Interviewer: The target is a YgiW/YdeI family stress tolerance OB fold protein from Burkholderia: MKKLIVVMTLVSACINAFADDSPSAAAHTESVTVKQLLASGVDDQPAMLRGHITKPLGDDKYVFTDGTGELVVKVKRKLLPNGQSVAPERTVELTGKWDHEKSPEQSKLKVKQLRLIP

The starting binder is a nanobody, numbered sequentially along its chain: QVQLQESGGGLVQPGGSLRLSCAASGSIPSSDIMGWYRQDPGKGRELVALIISETLTYYAGSVKGRFTISRDNAKNTVYLEMSSLKPEDTAVYYCNAYRLKRYGKSDEFWGQGTQVTVSS

Predicted structure:
């Protein structure tokens, strides 16, 4: 009887620890459009965008578009294939967190993962 | 093919003002990213300002608060209003148009440049 109580306690503890980390992870990142993110995005919101990286702005920042609008993304060099910017013709999937600021030029998606779409 | 022609450059004293113009040889779609770059001799081109969309402009930190980019779609013209000019602003200024089309294909167009010299 004591062994069953211990097993139930361990299962409960694992569920709580897993729930605290997993719901905010990439597995639950919502796919959104640029327009949706600009209109209703909240600070630190996880987001997944699909579209094109276009003009570089310096400081690891770029203009990004998916055809619904434009926004700034920050893509650290380590996330770029071969440390080089992606050609604007390539479709990419960007997963990251929305950094919402009063000035639109200061708002950006802080990218955590970049995937090239075939 | 779009052709861009800059004008308005010249010699000005520190603290002075200039207005650069960039006339396009045809209609510039509002979806084009229009901007200004500058280049010192022997260096690469440096971004100065962009009009990314109707609601999004971008300025390099070195010019923020002193320069203003604007566009007049009826005149197919982009402007750079420069104020509080410093010797460090001395450069050839280039107009740029960037167009994303054809499933992500892109075109980029450059003007020939206009010289801005800020000197006592």
């Amino acid at each position: 009887m004591k062994k069953l109580i211990v097993v139930m306690t361990l299962v409960s503890a694992c569920i709580n620890a897993f729930a605290d980390d997993s719901p905010s992870a990439a597995a639950h990142t919502e796919s959104v459009t640029v327009k949706q993110l600009l209109a209703s995005g909240v600070d630190d919101q996880p987001a997944m965008l699909r579209g094109h990286i276009t003009k570089p702005l310096g400081d690891d920042k770029y203009v990004f578009t998916d055809g619904t609008g434009e926004l700034v993304v920050k893509v650290k060099r380590k996330l770029l294939p071969n440390g080089q910017s992606v050609a604007p013709e390539r479709t990419v999937e960007l997963t990251g967190k929305w950094d919402h600021e009063k000035s639109p030029e200061q708002s950006k998606l802080k990218v955590k993962q970049l995937r090239l779409i075939p | 093919q779009v052709q861009l022609q800059e004008s308005g450059g010249g010699l000005v004293q520190p603290g002075g003002s200039l207005r650069l113009s960039c006339a396009a040889s045809g209609s510039i779609p509002s979806s084009d990213i229009m901007g200004w770059y500058r280049q010192d001799p022997g260096k690469g081109r440096e971004l100065v300002a962009l009009i990314i969309s109707e609601t999004l402009t971008y300025y390099a930190g070195s010019v923020k608060g002193r320069f203003t980019i604007s566009r007049d779609n009826a005149k197919n013209t982009v402007y750079l209003e420069m104020s509080s000019l410093k010797p460090e602003d001395t450069a050839v200024y280039y107009c740029n148009a960037y167009r994303l089309k054809r499933y992500g294909k892109s075109d980029e167009f450059w003007g020939q440049g206009t010289q801005v010299t800020v000197s006592s």

How does it sit?

Designer: All structures and binding effects here are computed predictions, with nothing measured. The nanobody surrounds Lys55, on a target strand: its Ile33, Leu50 and Tyr98 lie against that lysine, Tyr37 and Asn96 hydrogen-bond to it, and Glu108 forms a salt bridge. CDR2 extends from the target's Leu57 loop across Val63 and Glu70 to a helix bearing Pro104 and Glu105. CDR3 reaches target His52, Pro88 and Glu89.

Interviewer: What does p.Tyr58Pro do in CDR2?

Designer: It is predicted to diminish binding sharply. Tyr58 rests on target Leu57 and hydrogen-bonds to its backbone. Proline offers neither the aromatic ring nor the hydroxyl, and no reliable placement emerges.

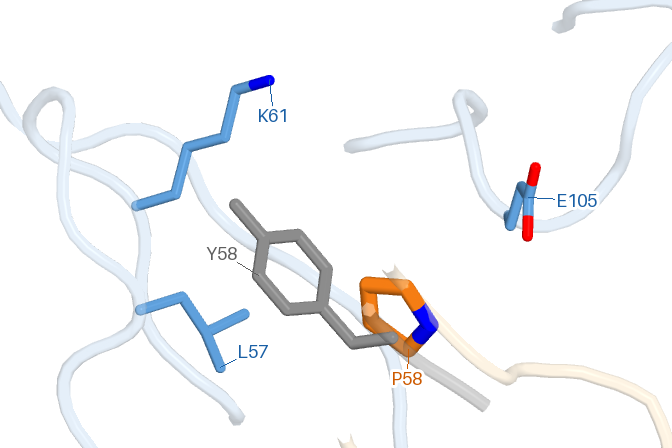
Close-up of p.Tyr58Pro, with the old side chain gray, the new one orange and target Leu57, Lys61 and Glu105 blue. Dashes in these pictures mark polar contacts in a single prediction; the description keeps to bonds found in a majority of the models.

Interviewer: And p.Tyr58Gln?

Designer: This is also expected to hurt badly, leaving the arrangement uncertain. Glutamine can hydrogen-bond and lacks proline's backbone restrictions, so the shared problem may be losing the ring against target Leu57. Tyrosine stays.

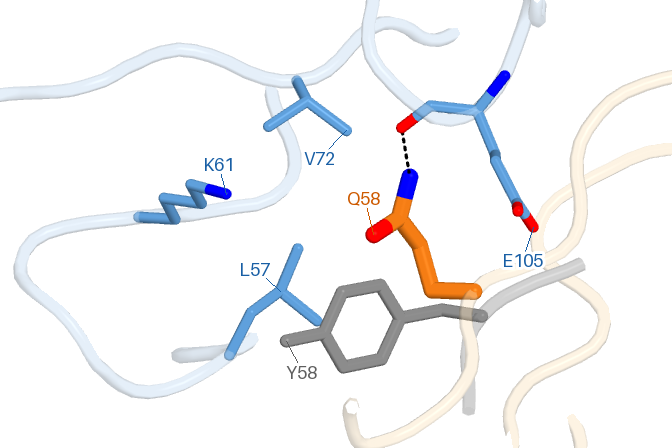
The p.Tyr58Gln substitution with target Leu57, Lys61, Val72 and Glu105.

Interviewer: What about its neighbor, with p.Thr57Ile?

Designer: That is expected to help, and it becomes the working design. Either side chain only grazes target Glu105, but binder Leu56 now reaches target Leu71, and Tyr58 gains a hydrogen bond to target Lys61. The benefit may come indirectly, from how CDR2 settles.

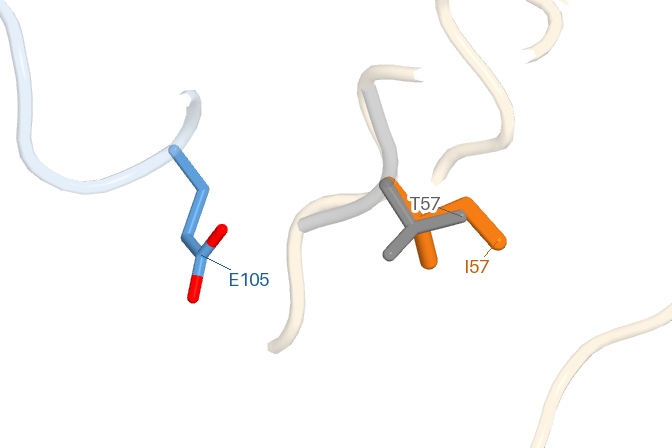
The p.Thr57Ile substitution beside target Glu105.

Interviewer: How does p.Ile52Val compare with that working design?

Designer: Predicted binding is essentially unchanged. Valine, shorter but also branched near the backbone, keeps isoleucine's contacts with target Val63 and Glu70. Binder Leu56 additionally touches target Val72, without evident benefit. The working design retains isoleucine.

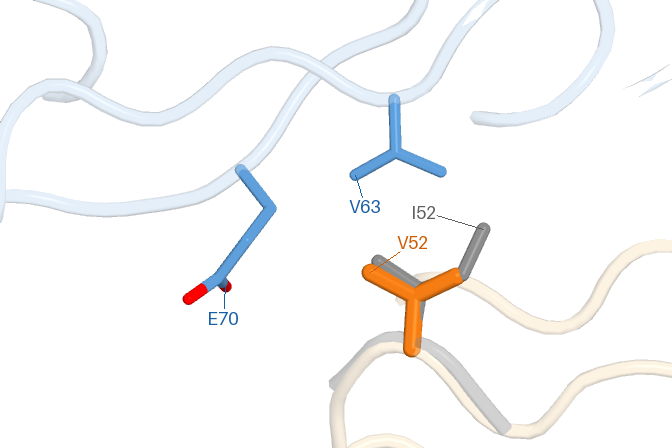
Target Val63 and Glu70 around p.Ile52Val.

Interviewer: Still in CDR2, what comes of p.Leu56Met?

Designer: Binding is predicted to diminish greatly. Methionine meets the same target residues as leucine, Leu71, Pro104 and Glu105, though binder Tyr58 loses its bond to target Lys61. Leucine's branched shape may fit better, but the contacts hardly explain so large a drop.

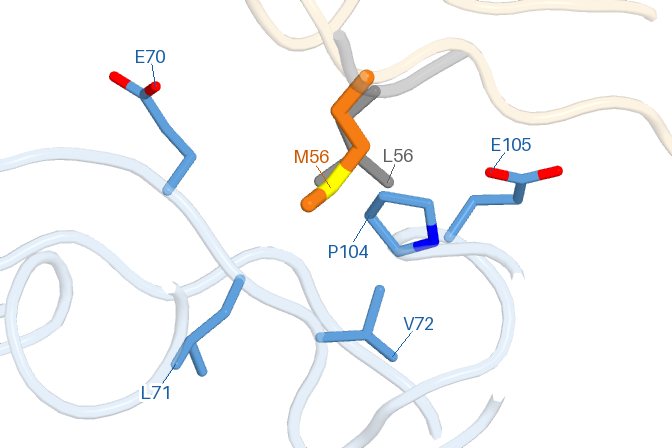
The p.Leu56Met substitution among target Glu70, Leu71, Val72, Pro104 and Glu105.

Interviewer: And p.Leu56Lys?

Designer: It is expected to hurt severely. The nanobody sits differently, and leucine's packing gives way to a positive charge near the target's likewise positive Lys61. Both replacements are unbranched and flexible, suggesting that shape matters, with repulsion perhaps adding a penalty here. Leucine remains.

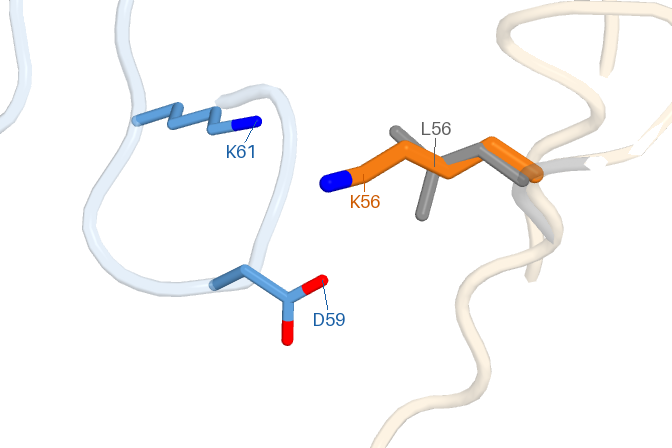
The p.Leu56Lys substitution near target Asp59 and Lys61, with the old binder laid onto the new pose.

Interviewer: Returning to binder position 52, what about p.Ile52Leu?

Designer: A large loss of binding is predicted, and the variant is set aside. The fit against target Val63 and Glu70 gives way to an uncertain placement. Since valine is tolerated, this spot probably favors branching at the first side-chain carbon, which leucine lacks.

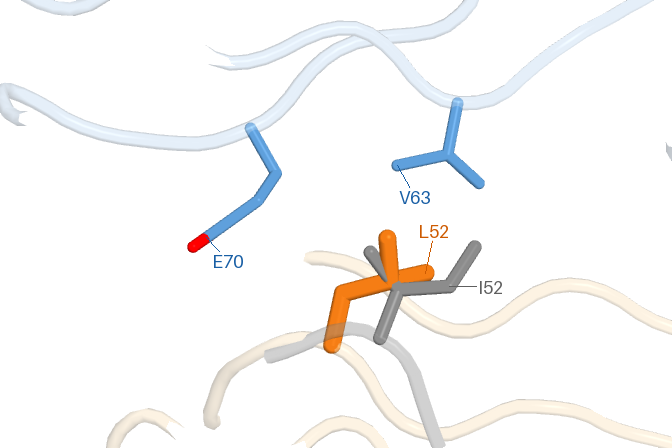
The p.Ile52Leu substitution with target Val63 and Glu70.

Interviewer: Over in CDR3, what does p.Glu108Tyr do?

Designer: It is predicted to diminish binding heavily. Glutamate pairs with target Lys55, whereas tyrosine is neutral and bulkier, and no dependable complex appears. A closely surrounded lysine likely needs that countercharge, so glutamate stays.

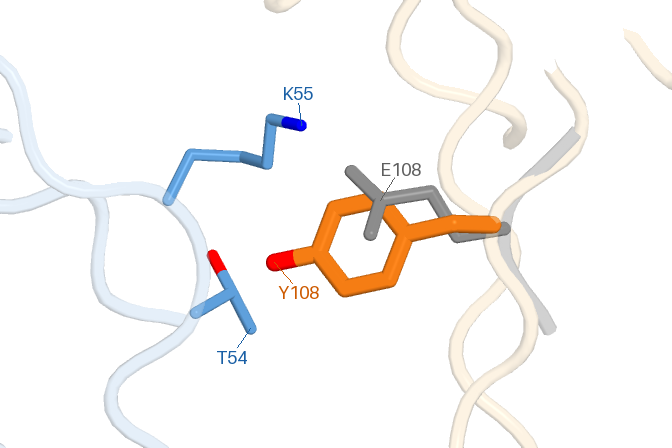
The p.Glu108Tyr substitution near target Thr54 and Lys55, with the variant laid onto the earlier design's pose.

Interviewer: And p.Tyr98Ser, in the same loop?

Designer: This is expected to hurt, though less drastically, and is not kept. Tyrosine covers target Thr54 and Lys55. Serine still touches the lysine and adds a hydrogen bond to it, but loses Thr54. The new bond apparently cannot replace the ring's broad surface.

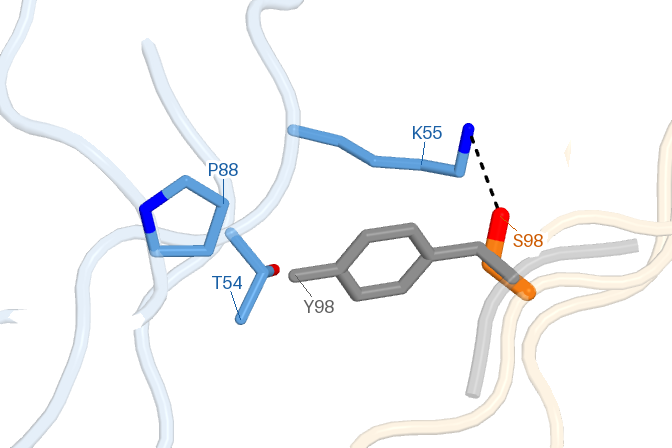
Target Thr54, Lys55 and Pro88 around p.Tyr98Ser.

Interviewer: What happens with p.Leu50Pro, at the start of CDR2?

Designer: Expect it to hurt a great deal. Leucine lies against target Lys55, whose long hydrocarbon stem suits a nonpolar partner. With proline, the docking is unresolved, perhaps because it removes that cover and also strains the backbone. The working design stands.

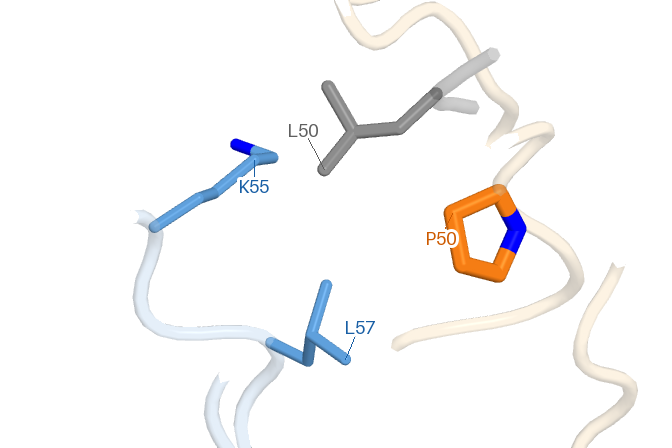
The p.Leu50Pro substitution with target Lys55 and Leu57.

Interviewer: In CDR1, how does p.Ile33Glu fare?

Designer: It is predicted to diminish binding steeply, so it is dropped. Isoleucine also flanks target Lys55. An acid might seem a natural partner, yet no trustworthy arrangement results. Binder Glu108 already supplies a countercharge, and this position probably needs nonpolar surface.

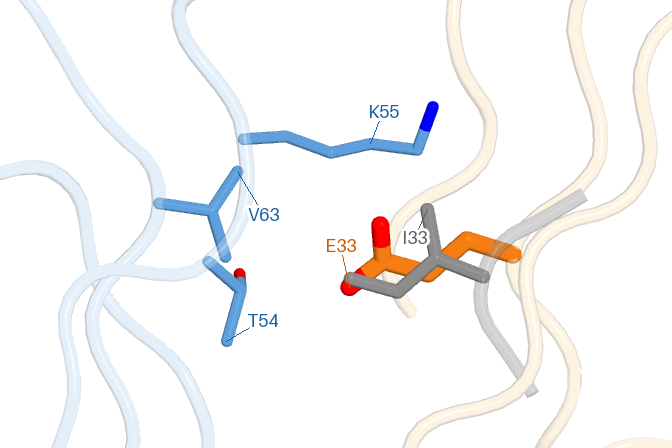
The p.Ile33Glu substitution near target Thr54, Lys55 and Val63.

Interviewer: What about p.Gly104Phe in CDR3?

Designer: That is predicted to boost binding, and it joins p.Thr57Ile in the working design. Glycine's backbone hydrogen-bonds to the backbone of target Glu89. Phenylalanine gives that up and leans on target His52, where packing between rings plausibly outweighs the lost bond.

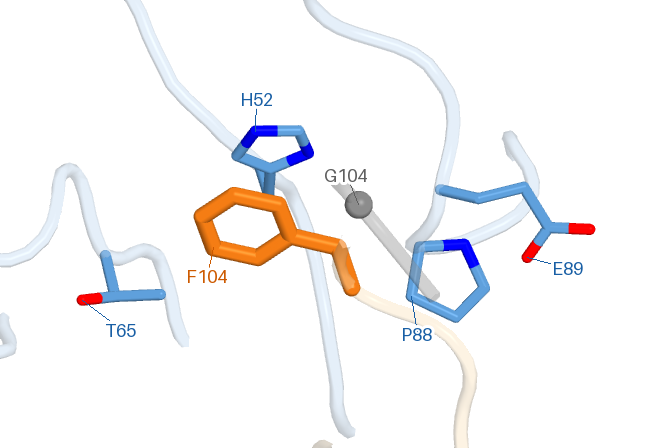
The p.Gly104Phe substitution among target His52, Thr65, Pro88 and Glu89.

Interviewer: Back in CDR2, what follows from p.Ser53Asn?

Designer: It is expected to hurt greatly, and serine stays. Serine only brushes target Glu70, yet asparagine leaves the nanobody without a credible placement. Crowding is possible, but that faint contact does not explain the result.

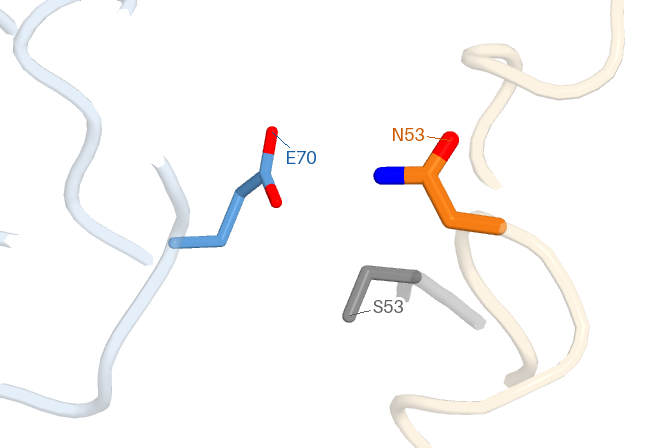
The p.Ser53Asn substitution near target Glu70, with the variant laid onto the earlier design's pose.

Interviewer: And p.Leu50Ser?

Designer: Predicted binding falls far below the working design's, so it is not adopted. The nanobody shifts, and serine hydrogen-bonds to the backbone of target Leu57 instead of covering Lys55. Together with proline, this suggests the lysine needs leucine's nonpolar reach.

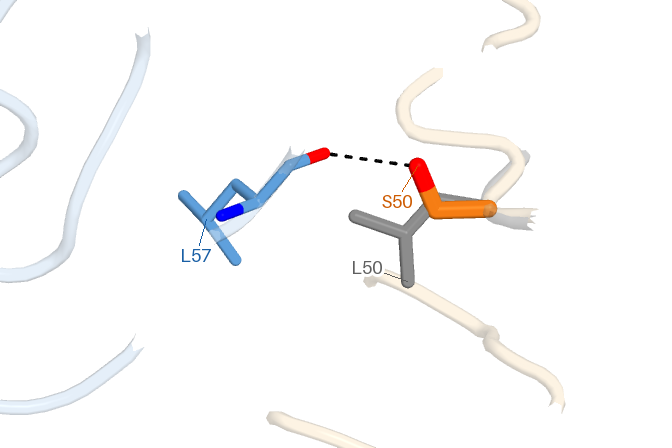
The p.Leu50Ser substitution beside target Leu57, with the old binder laid onto the new pose.

Interviewer: What does p.Ile33Phe do in CDR1?

Designer: It is expected to help, and the working design takes it on. Phenylalanine keeps isoleucine's contact with target Lys55 and extends to Val63 and Glu70, while binder Phe104 gains target Thr65. Considering the glutamate result too, this position seems to reward broad, uncharged surface.

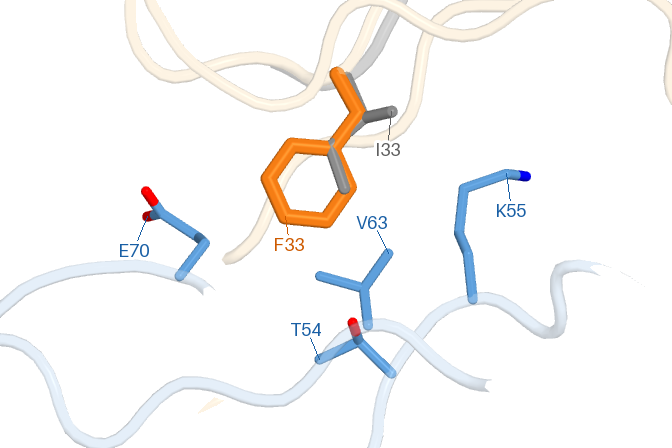
Target Thr54, Lys55, Val63 and Glu70 around p.Ile33Phe.

Interviewer: And p.Thr55Asp in CDR2?

Designer: Binding is predicted to diminish strongly, so threonine remains. It only skims target Pro104, while aspartate finds no lasting partner and the nanobody sits differently. An added negative charge may suit the region of target Glu70 and Glu105 poorly, but no contact establishes that.

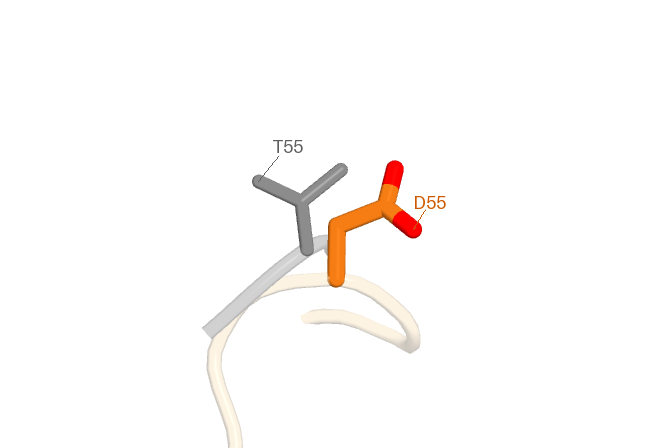
The p.Thr55Asp substitution, with the old binder laid onto the new pose and no target residue close enough to draw.

Interviewer: Which design comes out best overall?

Designer: The one carrying p.Ile33Phe + p.Thr57Ile + p.Gly104Phe, predicted to bind far better than the start, with a confidently modelled interface: QVQLQESGGGLVQPGGSLRLSCAASGSIPSSDFMGWYRQDPGKGRELVALIISETLIYYAGSVKGRFTISRDNAKNTVYLEMSSLKPEDTAVYYCNAYRLKRYFKSDEFWGQGTQVTVSS

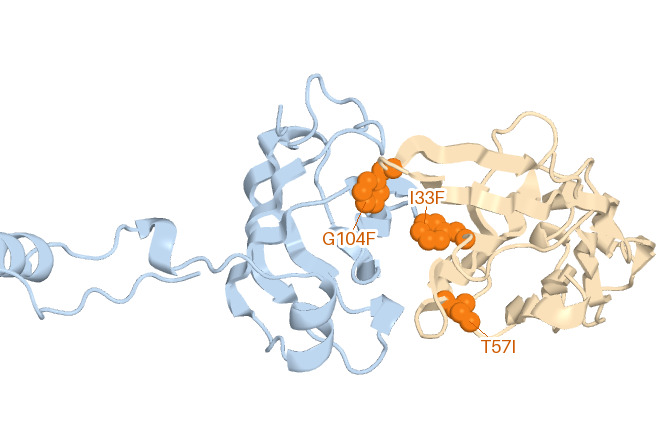
The whole final complex, target pale blue and binder pale orange, with side chains that differ from the start as orange spheres.

Interviewer: So what does this target want from a binder?

Designer: The predictions favor enclosing target Lys55 with both packing and polar partners. On the binder, Phe33, Leu50 and Tyr98 provide the surface, Tyr37 and Asn96 the hydrogen bonds, and Glu108 the countercharge, although positions 37 and 96 are never varied.

Around that center, they favor aromatic rings on the binder: Phe33 reaching target Val63 and Glu70, Tyr58 on target Leu57, and Phe104 on target His52 and Thr65. CDR2 does best with isoleucine or valine at 52, leucine at 56 against target Leu71 and the helix, and isoleucine at 57.

They disfavor proline at binder positions 50 and 58, trading packing for smaller polar side chains at 50, 58 or 98, removing the acid at 108, and introducing the charges tried at 33, 55 and 56. Even mild changes, such as leucine at 52, methionine at 56 or asparagine at 53, are predicted to be costly, so exact shape appears to matter as much as chemical class.